The target is sporulation protein YqfC from Heliobacteriaceae.

Target sequence: MAWERGKQRLQKALAGFLEMPKDVLLDYPKITMIGNVQLVLENHRGIVEYADERIRVGITGGQLEIIGEQLVLRTILPEELVVEGRIRQLNYFK

Starting nanobody, numbered sequentially along the chain: QVQLVESVGGLVQPGDSLRLSCAASGPTTKPIVTAWFRQVPGKEREFVSHILVTGDTKYADSVEGRFTISRDSAKRTVYLQMNTLAPEDTAAYYCAATFGYFGDDLGEEDYSSWGQGTLVTVSS

Folding the sequences together gives this model.
Amino acid sequence: MAWERGKQRLQKALAGFLEMPKDVLLDYPKITMIGNVQLVLENHRGIVEYADERIRVGITGGQLEIIGEQLVLRTILPEELVVEGRIRQLNYFK
Amino acid sequence: QVQLVESVGGLVQPGDSLRLSCAASGPTTKPIVTAWFRQVPGKEREFVSHILVTGDTKYADSVEGRFTISRDSAKRTVYLQMNTLAPEDTAAYYCAATFGYFGDDLGEEDYSSWGQGTLVTVSS
Repeated sequence: MAWERGKQRLQKALAGFLEMPKDVLLDYPKITMIGNVQLVLENHRGIVEYADERIRVGITGGQLEIIGEQLVLRTILPEELVVEGRIRQLNYFK
Repeated sequence: QVQLVESVGGLVQPGDSLRLSCAASGPTTKPIVTAWFRQVPGKEREFVSHILVTGDTKYADSVEGRFTISRDSAKRTVYLQMNTLAPEDTAAYYCAATFGYFGDDLGEEDYSSWGQGTLVTVSS
């Protein structure tokens, strides 16, 4: 009984993974960088904080923190942010 | 936390120009949107103009073409250049700012910092 239940759970987990819709994967933030001078963030959950040396953005699962110098938000769209400046560090929180 | 202080308004003649400024002080976090609103006594406060951190601007129909919003980031100051003023522009003018951004539509309730207001009177 326990062995058969374990096998069924494993088979169910594998079937669930193979059936995962691509939409779920597209909910995660997508970061594209050109060197350390431009960052494009897709699938964001809004801007939490904006300062010269730090930008914090909501994302699925937490926040993304961008640390650097002379950071500016060039583009703010519902689905896309563009950050320019001298980017030193990216941190994920939560 | 961040405080906004409008410049002194004034009494002007129809056709005159006047520039208002809105200076930020306190913590150095930058506003995502800074806006001007105005209120004629006895009426609801109305949107005048806003400027996004990106530089994008928007104007109410009643002022487009006559008013210009701009920003000097080094001075932490936003300006409203008001040209071709008319008696119907008489109002208390308020600057306001938001430091977060979570959507496209911004109402008065989305602004967390407000100036004290400054009176502009255009004689009739």

All structures and binding outcomes here are computed predictions, and none has been measured in an experiment.

## Step 1: Thr29→Tyr

Thr29, in the binder's CDR1 loop, rests against the target's Glu49. Does Thr29→Tyr make the binder stickier?

No, it is predicted to be about equally sticky. Tyrosine meets the same glutamate and finds no new partner, so its ring seems to add little. The starting design remains the template for further substitutions.

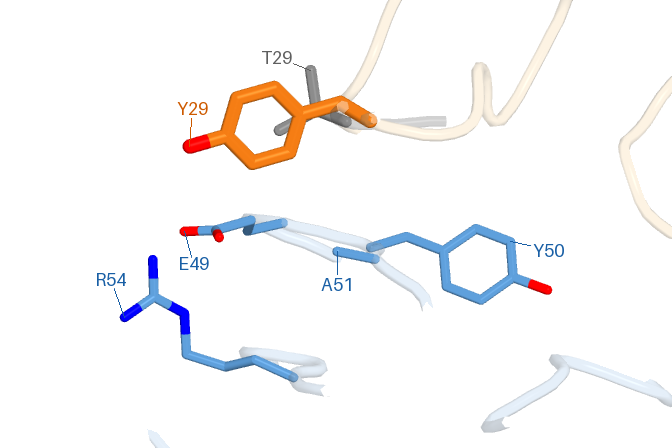
Thr29→Tyr, with the old side chain gray, the new one orange, and target residues Glu49, Tyr50, Ala51 and Arg54 blue. In every panel, a dashed line is a polar contact in that particular model; the text goes by what most predictions agree on, which may be fewer bonds.

## Step 2: Val53→Ile and Tyr101→Gly

Val53 in CDR2 touches target Tyr50 and Leu73. Tyr101 in CDR3 lies against target Ile47 and Ile76, sharing a backbone hydrogen bond with Ile47. Does binding go up, go down or stay flat with this pair?

Down, in the prediction. No reliable bound arrangement emerges. Glycine removes a ring and may loosen the bonded backbone, while isoleucine may crowd its neighbors, but their effects cannot be separated.

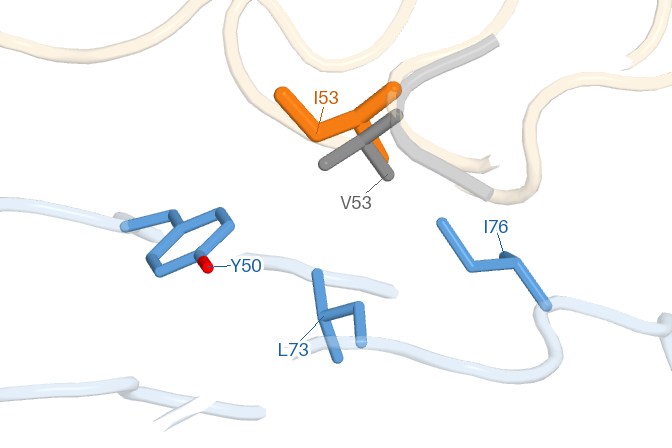
Val53→Ile beside target Tyr50, Leu73 and Ile76.

## Step 3: Ile32→Thr and Thr54→Tyr

Ile32 in CDR1 sits against target Ile47 and Tyr50, and Thr54 in CDR2 against target Thr75 and Ile76. Are these substitutions likely to make the binder stickier?

No, it is expected to be far less sticky. The binder cannot be placed with confidence. Threonine may be too polar for the hydrophobic patch, or tyrosine too bulky at position 54.

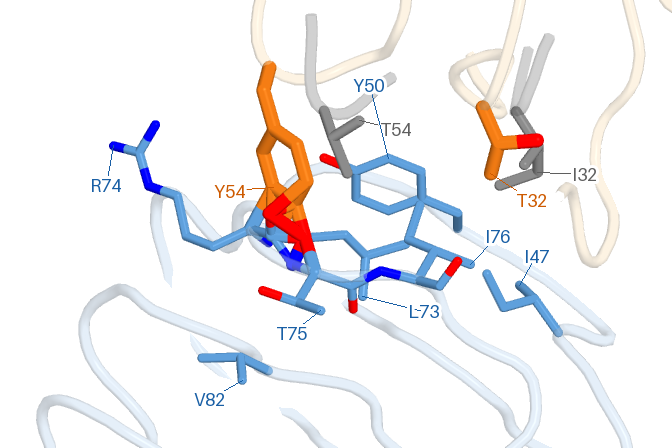
Ile32→Thr and Thr54→Tyr among target residues including Ile47, Tyr50, Thr75 and Ile76.

## Step 4: Phe99→Leu

Phe99 in CDR3 only grazes target Val48. For binding, is Phe99→Leu an upgrade or a downgrade?

A predicted upgrade, and this variant becomes the template. Leucine merely brushes target Val48, Glu49 and Tyr50, but the binder's Phe102 now settles against Val48. The benefit may be indirect, with a smaller side chain letting the loop sit more snugly.

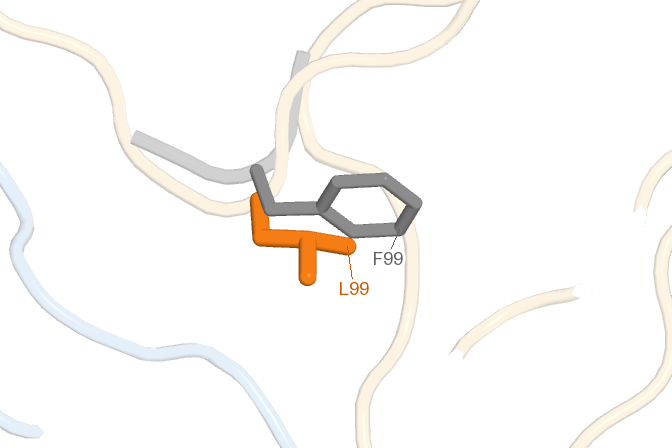
Phe99→Leu, with no target residue near enough to be drawn.

## Step 5: Ile32→Met and Phe102→Val

Binder Ile32 contacts target Ile47 and Tyr50, while Phe102 in CDR3 covers target Gly46, Ile47 and Val48. Is binding gained or reduced with these substitutions?

Greatly reduced, as modelled. There is no dependable complex to inspect. Valine probably cannot span the surface that the ring covers, and flexible methionine may fit less well than isoleucine. Either could be responsible.

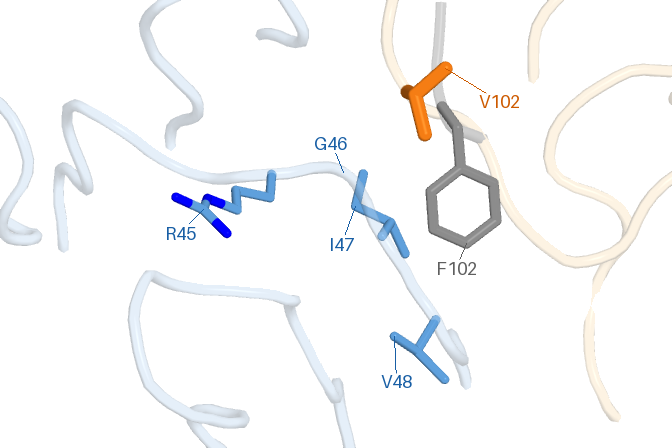
Phe102→Val beside target Arg45, Gly46, Ile47 and Val48.

## Step 6: Lys30→Arg and Thr54→Val

Lys30 in CDR1 touches target Tyr50 and Ala51, hydrogen-bonds with Tyr50, including backbone to backbone, and forms a salt bridge with target Asp52. Binder Thr54 touches target Thr75 and Ile76. Does this pair make the binder stickier?

Yes, it is predicted to be stickier, and both substitutions enter the template. Arginine keeps the backbone pairing and salt bridge, and bonds to the backbones of target Ala51 and Leu71. Valine lies along the target from Leu73 to Ile76, where trading a hydroxyl for a methyl plausibly improves packing. This step alone cannot divide the credit.

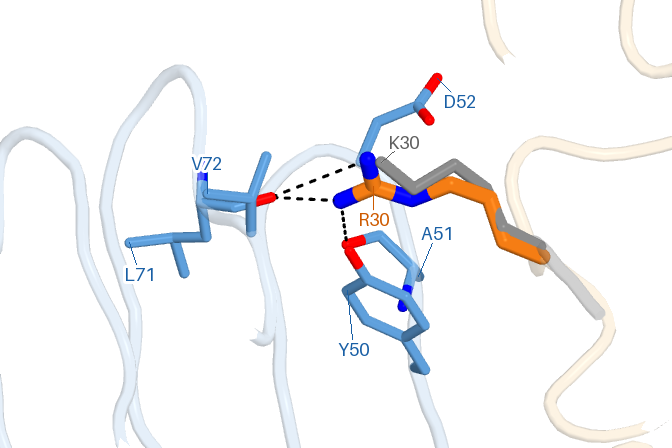
Lys30→Arg with target Tyr50, Ala51, Asp52, Leu71 and Val72.

## Step 7: Phe102→Asn

The ring of binder Phe102 spans target Gly46, Ile47 and Val48. Up, down or flat: where does Phe102→Asn take binding?

Sharply down, by prediction. Asparagine only skims target Arg45 and Gly46. A short polar amide is probably a poor replacement for a broad hydrophobic face over this strand.

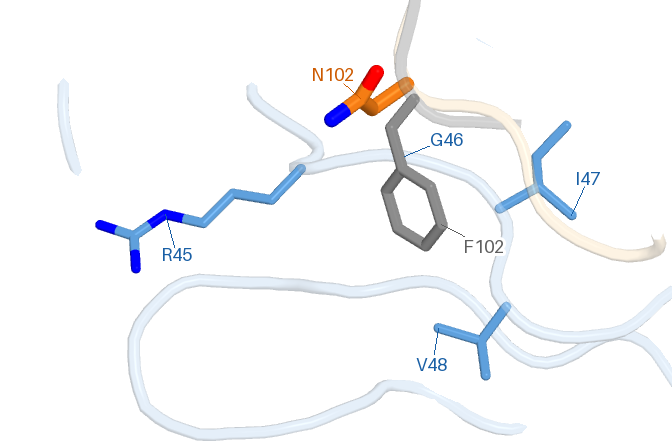
Phe102→Asn next to target Arg45, Gly46, Ile47 and Val48.

## Step 8: Val53→Ala

In the current template, Val53 leans on target Tyr50. Is Val53→Ala likely to make the binder stickier?

No, it is computed to be much less sticky. Alanine still touches Tyr50, so the contacts do not explain so large a loss. Valine's extra carbons may fill space at the interface or support CDR2.

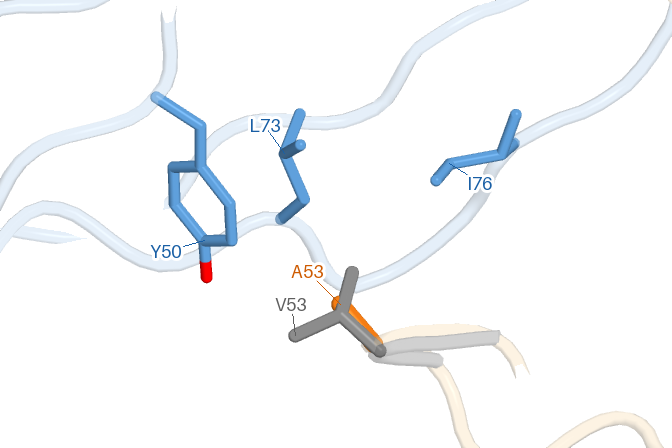
Val53→Ala near target Tyr50, Leu73 and Ile76.

## Step 9: Val54→Gln

Binder Val54 lies along target Leu73, Arg74, Thr75 and Ile76. Is Val54→Gln an upgrade or a downgrade?

A large downgrade in predicted binding. Glutamine retains only the contact with Ile76, suggesting that this strand suits a compact nonpolar side chain better than a long polar one.

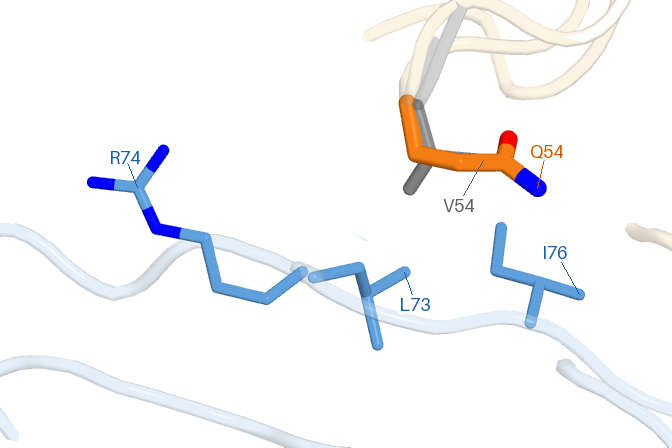
Val54→Gln with target Leu73, Arg74 and Ile76, the old binder laid onto the new pose.

## Step 10: Arg30→Lys

Binder Arg30 bonds with the backbones of target Tyr50, Ala51 and Leu71, and pairs its charge with target Asp52. Is binding gained or reduced on returning to lysine?

Neither; predicted binding is about unchanged, and the template keeps arginine. Lysine preserves the salt bridge and the bonds to Tyr50 and Leu71. Either long, positive side chain seems to serve, which points to Val54 as the main source of the gain in step 6.

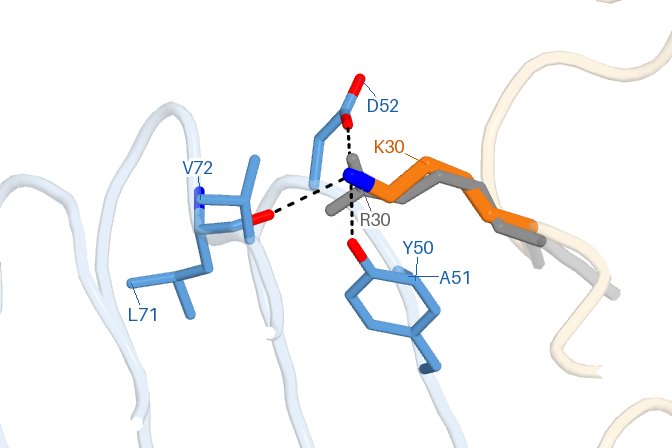
Arg30→Lys with target Tyr50, Ala51, Asp52, Leu71 and Val72.

## Step 11: Thr29→Lys and Arg30→Gly

Binder Thr29 now lightly brushes target Glu49, Tyr50 and Ala51, while binder Arg30 engages target Tyr50, Ala51, Asp52 and Leu71. Does moving the positive charge one position earlier make the binder stickier?

No, it is predicted to be far less sticky. Lys29 takes over the salt bridge and the Leu71 bond, but Gly30 holds no lasting contact, and its backbone pairing with Tyr50 disappears. The binder shifts: its Leu52 meets target Ile76, its Asp104 meets target Pro78, and its Phe102 leaves target Val48. The charge alone apparently cannot preserve the original fit.

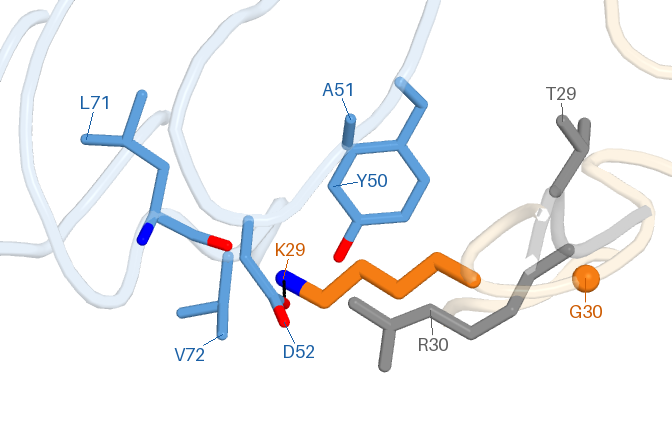
Thr29→Lys and Arg30→Gly near target Tyr50, Asp52 and Leu71, the old binder laid onto the new pose.

## Step 12: Ile32→Arg and Tyr101→Phe

Binder Ile32 rests on target Ile47 and Tyr50. Binder Tyr101 pairs with the backbone of Ile47 and touches target Ile76. Is binding up, down or flat with these substitutions?

Far down, as computed. The binder's placement is uncertain. Putting a charge against a hydrophobic patch seems more disruptive than removing a hydroxyl, although neither substitution is tested alone.

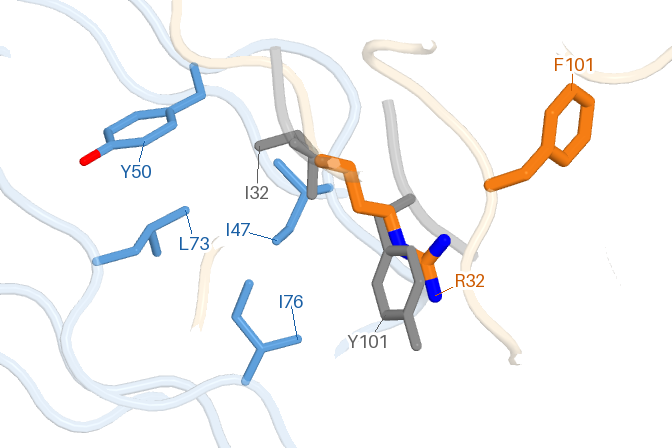
Ile32→Arg and Tyr101→Phe with target Ile47, Tyr50, Leu73 and Ile76, the variant laid onto the template's pose.

## Step 13: Arg30→Met and Ile32→Tyr

Binder Arg30 and Ile32 both touch target Tyr50, with the former also reaching target Asp52 and the latter target Ile47. Is this pair likely to make the binder stickier?

No, it is expected to be much less sticky. No trustworthy arrangement is found. Methionine cannot form the salt bridge, and tyrosine may overfill isoleucine's space, so both could contribute.

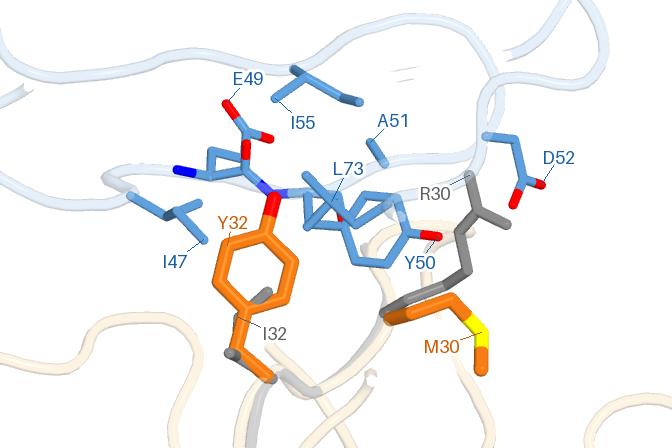
Arg30→Met and Ile32→Tyr near target Ile47, Tyr50 and Asp52, the variant laid onto the template's pose.

## Step 14: Val54→Thr and Tyr101→Trp

Binder Val54 covers target Leu73 through Ile76, and binder Tyr101 touches Ile76 while bonding to target Ile47. Is this variant an upgrade or a downgrade?

A predicted downgrade. Tryptophan keeps the backbone bond and spreads across target His44, Ile47, Ile76, Leu77 and Pro78. Target Leu73 loses its contact with binder position 54 and gains one with binder Val53, while binder Phe102 loses target Val48. Restoring the polar threonine may cost more than tryptophan adds, or the larger ring may itself displace CDR3.

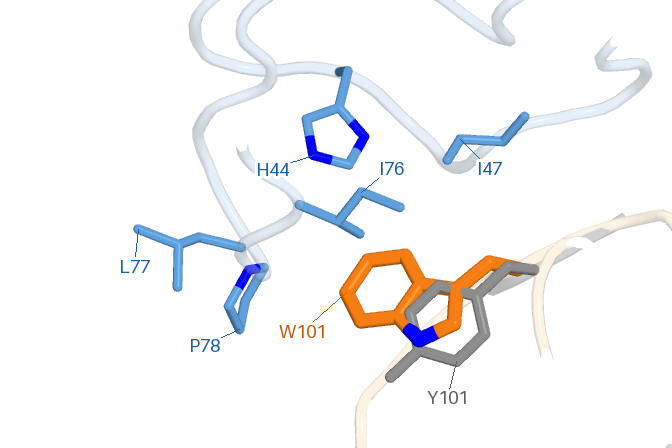
Tyr101→Trp among target His44, Ile47, Ile76, Leu77 and Pro78.

## Step 15: Arg30→Ser and Leu99→Asn

Binder Arg30 bonds with target Tyr50, Ala51, Asp52 and Leu71, whereas binder Leu99 only grazes target Val48 through Tyr50. Is binding gained or reduced with these substitutions?

Heavily reduced, in the prediction. The complex is too uncertain to assign contacts. Serine lacks arginine's reach and charge, and asparagine may unsettle CDR3, but their shares are unknown.

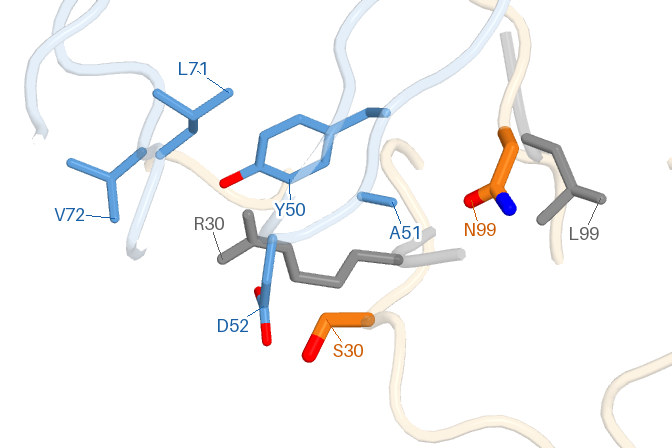
Arg30→Ser and Leu99→Asn, with target residues including Tyr50, Asp52 and Leu71.

## Step 16: Thr28→Lys and Asp104→Pro

Thr28 in CDR1 shares a backbone hydrogen bond with target Asp52, and Asp104 in CDR3 has no persistent target contact. Does this pair make the binder stickier?

Yes, it is modelled as stickier, and both substitutions join the template. Lys28 keeps the same bond and Pro104 finds no steady partner, so the contacts do not explain the gain. A more positive binder may suit the target's acidic Glu49, Asp52 and Glu53, or proline may stiffen CDR3.

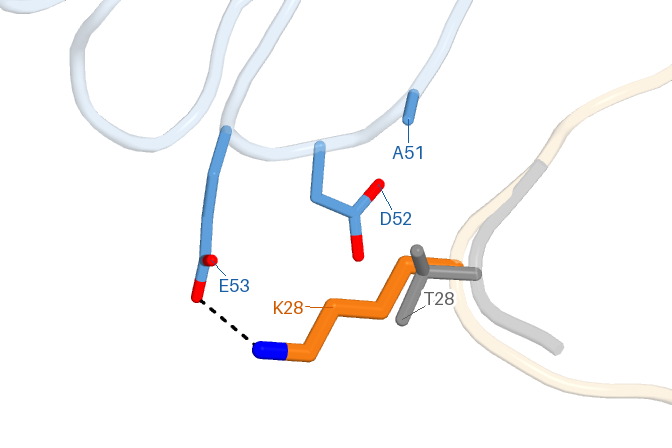
Thr28→Lys beside target Ala51, Asp52 and Glu53.

## Step 17: Gly100→Val

Gly100 in CDR3 makes only glancing contact with target Ile47 and Val48. Does Gly100→Val send binding up or down, or leave it flat?

About flat, by prediction, so the template keeps glycine. Valine rests on Val48 and binder Val53 gains target Leu73, but binder Phe102 loses Ile47. These changes may roughly cancel.

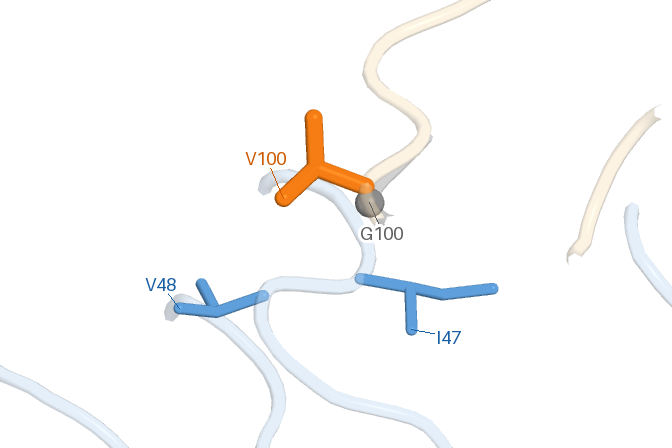
Gly100→Val beside target Ile47 and Val48.

## What this target wants

The best design carries Thr28→Lys, Lys30→Arg, Thr54→Val, Phe99→Leu and Asp104→Pro. It is predicted to bind far better than the starting nanobody, with a confidently modelled interface.

Its sequence: QVQLVESVGGLVQPGDSLRLSCAASGPKTRPIVTAWFRQVPGKEREFVSHILVVGDTKYADSVEGRFTISRDSAKRTVYLQMNTLAPEDTAAYYCAATLGYFGPDLGEEDYSSWGQGTLVTVSS

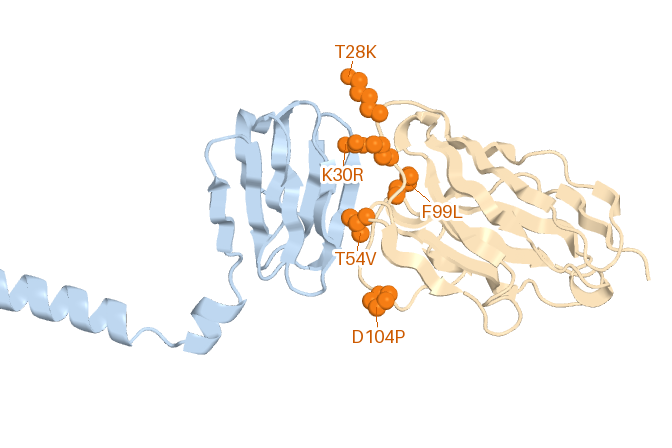
The final complex, with the target pale blue, the binder pale orange, and side chains that differ from the start as orange spheres.

The predictions favor a binder that hydrogen-bonds to the target's backbone, with binder positions 28, 30 and 101 meeting target Asp52, Tyr50 and Ile47, respectively. They also favor arginine or lysine at position 30 for the salt bridge to Asp52.

Around these bonds, the preferred side chains are largely hydrophobic. The binder's branched Ile32 and Val53 meet target Tyr50, and its compact Val54 follows target Leu73 through Ile76. Its aromatic Tyr101 rests on Ile76, and its Phe102 covers target Gly46 through Val48, apparently helped by leucine at position 99.

The clearest things to avoid are shrinking binder position 53, placing a long polar residue at 54, and trading the ring at 102 for a small polar group. Every variant that replaces Ile32 or Tyr101, or removes the charge at 30, also lowers predicted binding, though always alongside another substitution. Extra contacts at the margins bring no predicted gain in variants that also disturb these central ones.